Engineer: This site on a DUF4294 domain-containing protein from Flavobacteriales sets greasy side chains beside acidic loops. How does a nanobody bury the grease without stranding charges away from water?

The target is: MTTKKTLSVFLLILSFNLYLSQEVVIKDDKVLLDGKQILKSEKINMAQYSFYTMKDDEEILMYRYMDNETPKYQDDDYYVLNFITEKIKIESTDFTKILNFMNSRKGMEKLIKWLLKERVITNEGELNPERVQIFKDKYDENITERTLR

The starting binder is: EVQLLESGGGLVQPGGSLRLSCAASGRTDLVNYMGWFRQAPGKGREFVATINVVVGSTYYGDSVKGRFTISRDNSKNTAYLQMNSLRAEDTAVYYCAARTVGGGLLVGSRGYIYWGQGTQVTVSS

Predicted structure:
């Protein structure tokens, strides 16, 4: 009886700690993972962000929201993730990954959390080239190539 | 779930101005366009204006272009419609509307999922 209660409490505490790990916060042009800066961020505007490494100040990722201004006022908006050092571009209409249209900083926190979860970005703020290619294969909708055909 | 609350309607003389406000609450993170439709007695809903809350791009119905200006304040989750040079034919109930991604034409009411209760604008001598 005592041993089973002790194990339940440990499992509950472990579960609670797992829910609290990997907090991403963007503040003062810094990307913080659980309080430790892993990237620099630059907000160009509500629709565009760039992210830079700590060690080389190298731009590795650019995000851009694309308002597709068709002649008929269609809402066919998408976003672009450009993994600059890998020369890989992703286009997507799945905004559930980066949702917060009215608060772009919160949207970017979701983006970075997603990329960490996919292991595209390491906990040290570096791109993993193999994971970037897998991420492209999994999520790229190839929107602009479809429209050029 | 998104709730929309309009304000700023009223009675105004021809040539006058009004400013409508629409405050969004709830899942405002889902909303990429906010806009206005109007309905005069005995008529269908007419598109007035819409704004992309991310980029700030604006779109207007032909009957109001040049006289009305839509804007937003994302820190307050609010869209505004500045109505200048008002005419008797602008008399209507004005509805704030909001939409999520996708869903076709921005000028069509069917693409807007969330609606306010409406605010009356009356332009009369």

Analyst: Nothing here is made or measured; structures and outcomes alike are computed. Initially, the binder's CDR1 and CDR2 loops surround target Phe101 and Met102, while CDR3 follows target Tyr73 to Asp75.

Engineer: Is editing binder aspartate 29 to tyrosine and valine 53 to arginine harmful or helpful?

Analyst: Very harmful, as predicted. Binder Asp29 meets target Asn100 and Phe101, and binder Val53 rests against target Phe101 and Met102. The mutant has no reliable pose. Burying arginine may be costly, but either edit could be responsible.

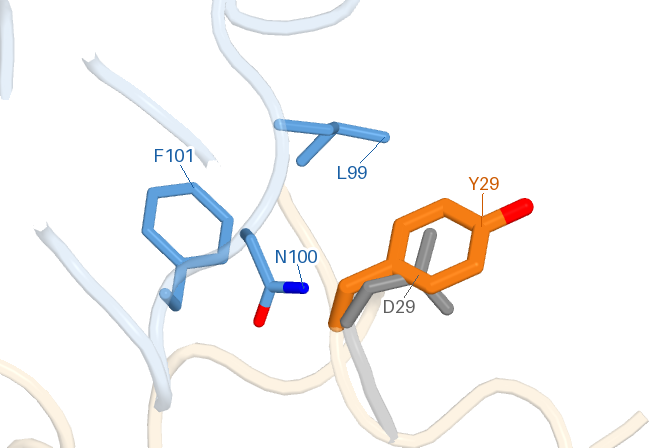
Aspartate 29 to tyrosine on the earlier pose, old side chain gray and new orange, with target Asn100 and Phe101 blue. Each close-up shows one of several predicted models, with close polar atoms joined by dashes; the discussion ignores those that don't recur across predictions.

Engineer: What happens to binding with valine 55 to threonine, in CDR2?

Analyst: It likely goes up. Both residues fit against target Tyr65 and Asp67, but threonine's hydroxyl adds a hydrogen bond to Asp67. That plausibly outweighs binder Leu30 losing its packing against target Leu99. The edit stays.

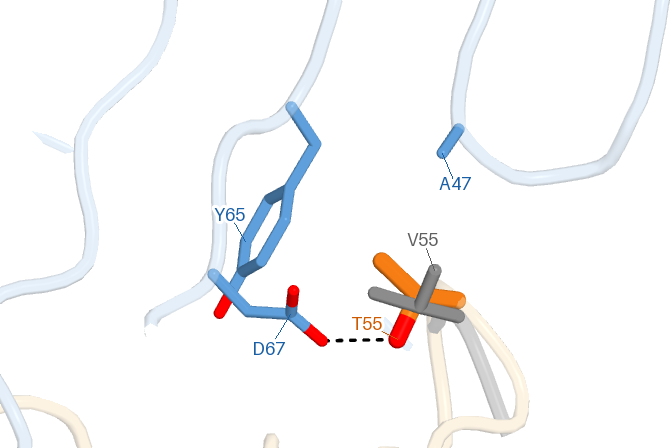
Valine 55 to threonine, beside target Tyr65 and Asp67.

Engineer: Do tyrosine 33 to phenylalanine and tyrosine 59 to threonine weaken or strengthen the association, against that best design so far?

Analyst: They are predicted to weaken it greatly, leaving the pose uncertain. Phenylalanine lacks the hydroxyl that bonds to target Asp77, and threonine may not reach target Glu69 as binder Tyr59 does.

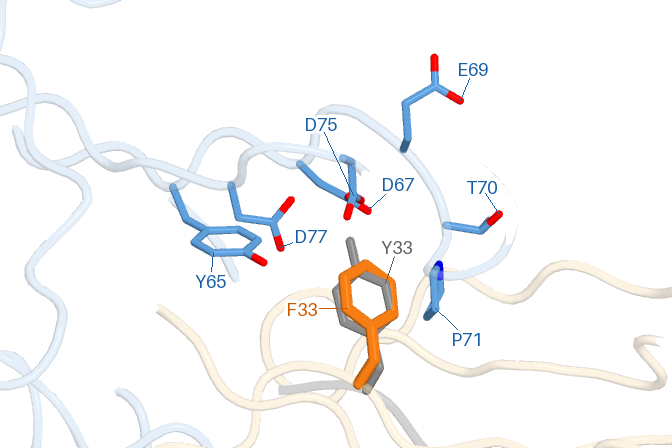
Tyrosine 33 to phenylalanine, near target Asp67, Glu69 and Asp77.

Engineer: Do valine 31 to methionine, asparagine 52 to methionine and arginine 99 to histidine harm or help?

Analyst: They badly harm the modelled complex. Val31 touches target Met102, Asn52 hydrogen-bonds to target Tyr65 and Asp77, and Arg99 forms a salt bridge with target Asp75. No dependable pose emerges, perhaps because those aspartates lose partners.

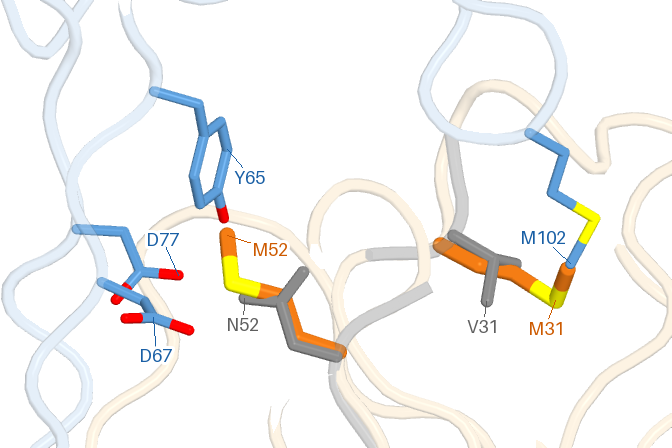
Asparagine 52 and valine 31 to methionine on the earlier pose, with target Tyr65, Asp77 and Met102.

Engineer: How does binding respond to aspartate 29 to leucine, arginine 99 to alanine and leucine 105 to valine?

Analyst: It likely falls steeply, with no clear placement. Alanine cannot keep the bridge to target Asp75, though the other edits may disturb packing against target Asn100 and Gln74.

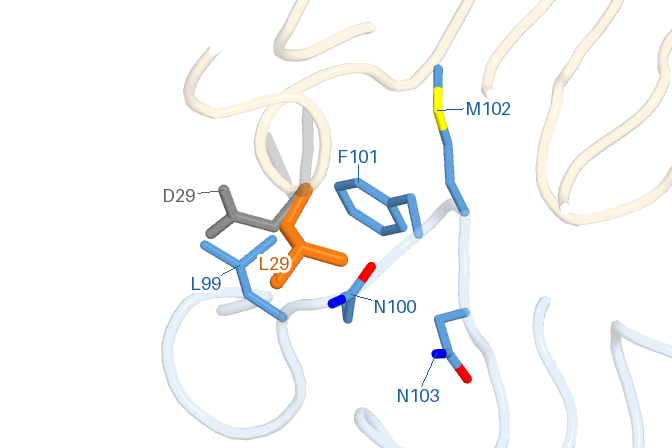
Aspartate 29 to leucine on the earlier pose, near target Asn100 and Phe101.

Engineer: Do glycine 104 to serine and valine 107 to aspartate, in CDR3, weaken or strengthen the association?

Analyst: Neither, by prediction, and they are not kept. The pose shifts, position 104 loses its backbone bond to target Asp75, and 107 still has no steady partner. CDR2 loses some contact with target Asp67, possibly offset by binder Leu30 regaining target Leu99.

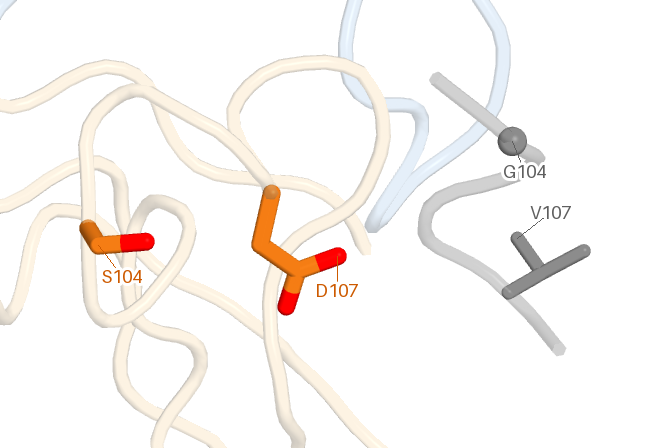
Glycine 104 to serine and valine 107 to aspartate, with the old binder overlaid on the new pose.

Engineer: Are valine 53 to leucine, threonine 55 to glutamate and glycine 102 to leucine harmful or helpful?

Analyst: Very harmful in the prediction, which settles on no pose. Glutamate may repel target Asp67, threonine's partner. The leucines could also crowd target Phe101 and Met102, or target Asp75, which the glycine only grazes.

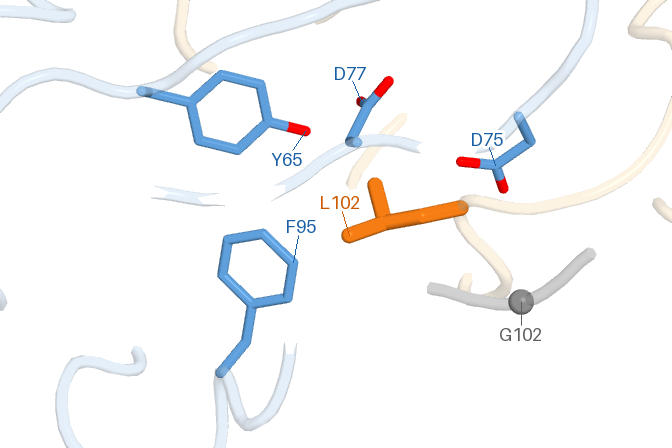
Glycine 102 to leucine on the earlier pose, near target Asp75 and Phe95.

Engineer: What happens to binding with glycine 108 to arginine alone?

Analyst: It likely drops sharply, and the pose becomes unreliable. This glycine has no steady target contact, so contacts don't explain it. CDR3 may need its backbone flexibility.

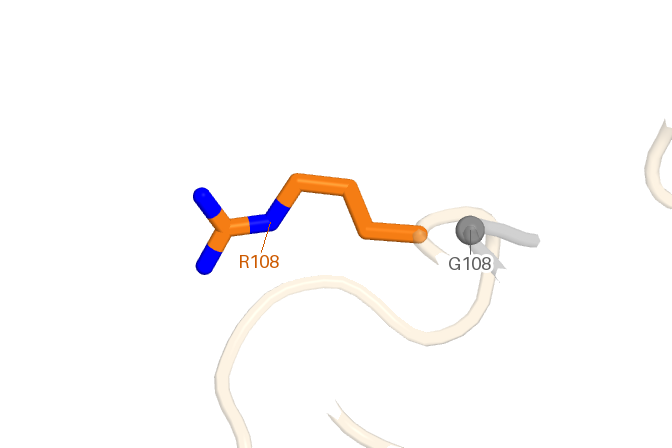
Glycine 108 to arginine, with no target residue close enough to draw.

Engineer: Do arginine 99 to lysine and leucine 106 to phenylalanine weaken or strengthen the association?

Analyst: They weaken it severely in the model, with no trustworthy pose. Lysine keeps the charge but may miss arginine's geometry against target Asp75. Phenylalanine adds bulk where leucine brushes target Tyr73 and Asp75.

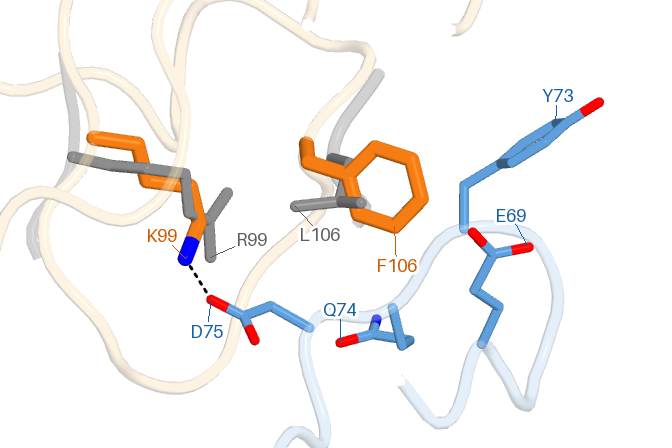
Leucine 106 to phenylalanine and arginine 99 to lysine, near target Tyr73 and Asp75.

Engineer: Do valine 101 to tyrosine and leucine 105 to valine harm or help?

Analyst: They help the predicted complex, and both carry forward. In CDR3, Tyr101 keeps valine's contacts with target Phe95 and Phe101 and also reaches Leu99, while binder Val105 only skims target Gln74. Binder Asn32 gains a hydrogen bond to target Asp75 as binder Asn52 loses its bond to target Tyr65. The ring may fill the greasy patch better, though this mutant doesn't isolate it.

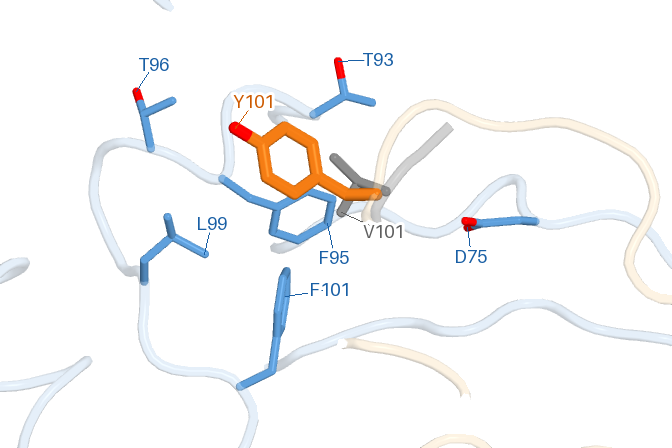
Valine 101 to tyrosine, among target Phe95, Leu99 and Phe101.

Engineer: Where does binding go with leucine 30 to tryptophan and threonine 100 to leucine?

Analyst: Likely far down, with no convincing pose. Leu30 lightly touches target Leu99 and Phe101, as Thr100 does target Asp75. Such faint contacts explain little; the larger replacements may distort the loops.

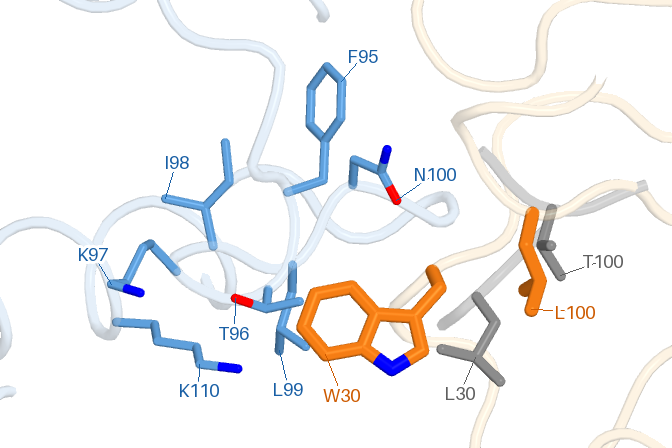
Leucine 30 to tryptophan and threonine 100 to leucine, with target Phe95 and Leu99.

Engineer: Does returning tyrosine 101 to valine, with valine 107 to proline, weaken or strengthen the association?

Analyst: It greatly weakens the computed association. Position 101 loses target Leu99, position 107 loses target Tyr73, and CDR1 lets go of target Asp75. That fits a useful role for the ring, although proline may contribute.

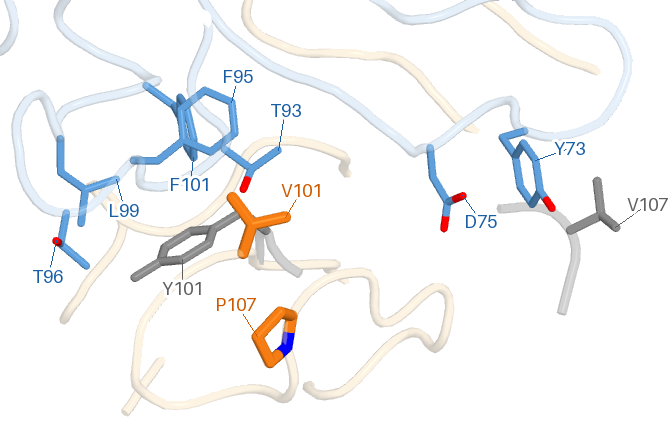
Tyrosine 101 to valine and valine 107 to proline, with target Tyr73, Phe95 and Leu99.

Engineer: Are threonine 28 to isoleucine, valine 53 to tryptophan and arginine 99 to leucine harmful or helpful?

Analyst: Predicted to be very harmful, with the placement unresolved. Thr28 hardly meets target Met102, so likelier causes are tryptophan crowding target Phe101 and Met102, or leucine removing the bridge to target Asp75.

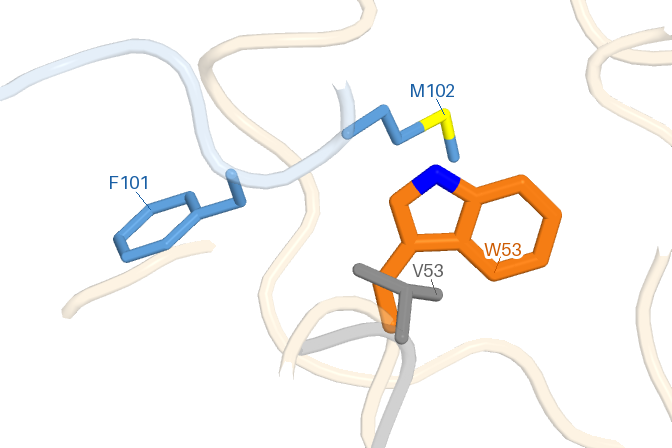
Valine 53 to tryptophan on the earlier pose, beside target Phe101 and Met102.

Engineer: What happens to binding with tyrosine 33 to arginine, leucine 106 to arginine and valine 107 to proline?

Analyst: It likely rises, making this the best design so far. In CDR1, tyrosine's hydrogen bond to target Asp77 gives way to salt bridges with target Asp67, Glu69 and Asp77. Binder Arg99 also pairs with Glu69, and binder Asn52 switches to Asp67 as binder Thr55 loses its bond there. Positions 106 and 107 release target Tyr73 and have no steady partners. Charge matching plausibly outweighs those losses, but the edits come together.

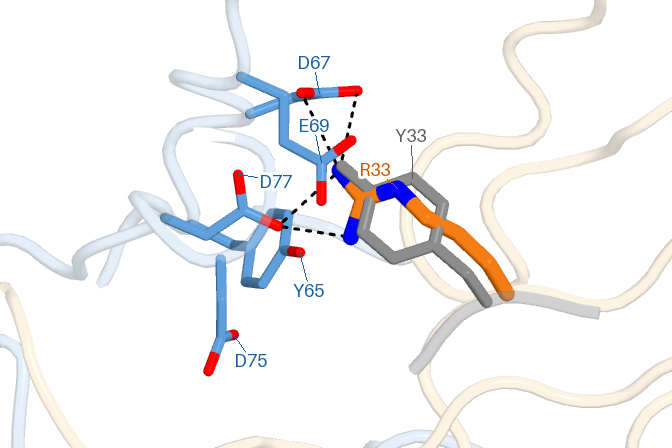
Tyrosine 33 to arginine, among target Asp67, Glu69 and Asp77.

Engineer: Do asparagine 52 to methionine and proline 107 to serine weaken or strengthen the association?

Analyst: They are expected to weaken it greatly, and no firm pose appears. Methionine cannot replace asparagine's hydrogen bond to target Asp67. Proline has no steady contact, but may shape CDR3.

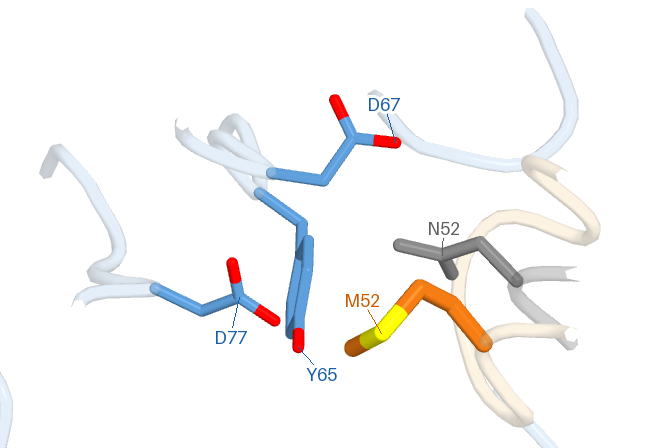
Asparagine 52 to methionine, near target Tyr65, Asp67 and Asp77.

Engineer: Do glycine 104 to proline and arginine 110 to lysine harm or help?

Analyst: Neither; the prediction is roughly neutral, and they are not kept. Position 104 has no stable contact either way. Lysine only grazes target Gln74 where arginine hydrogen-bonds, suggesting that bond matters little.

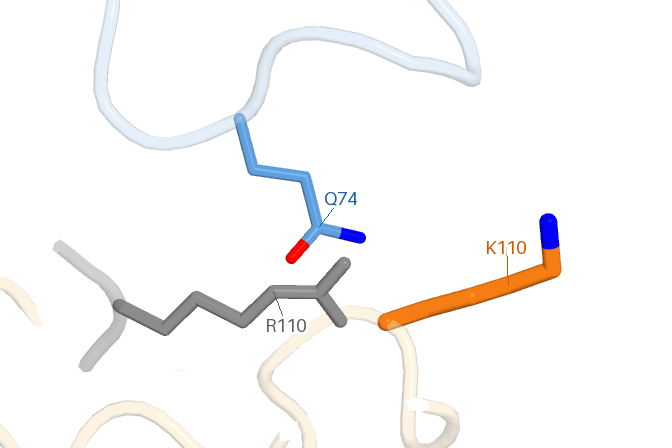
Arginine 110 to lysine near target Gln74, with the old binder overlaid on the new pose.

Engineer: Which design is best overall?

Analyst: The one carrying Arg33, Thr55, Tyr101, Val105, Arg106 and Pro107. It is predicted to be far better than the start, with moderate confidence in its interface.

Its sequence is: EVQLLESGGGLVQPGGSLRLSCAASGRTDLVNRMGWFRQAPGKGREFVATINVVTGSTYYGDSVKGRFTISRDNSKNTAYLQMNSLRAEDTAVYYCAARTYGGGVRPGSRGYIYWGQGTQVTVSS

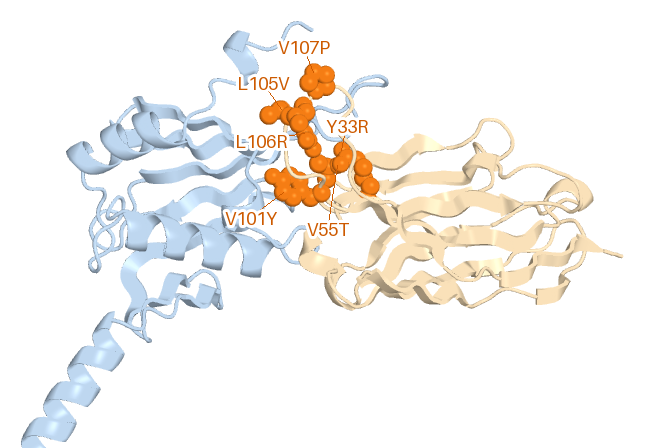
The final complex, target pale blue and binder pale orange, with side chains changed from the start as orange spheres.

Engineer: So what does this target want?

Analyst: The predictions favor hydrophobic cover for target Phe101 and Met102, from binder Val31, Met34, Val53 and Val54. They favor tyrosine at binder 101, which finally lies against target Phe95 and Phe101 and hydrogen-bonds to the backbone of target Thr93 and Phe95. Facing the acidic loops, they favor arginines at binder 33 and 99 and small polar residues at 52 and 55.

They disfavor arginine at binder 108 and, on evidence from combined edits only, enlarging Val53, placing an acid at 55, or replacing Asn52 or Arg99.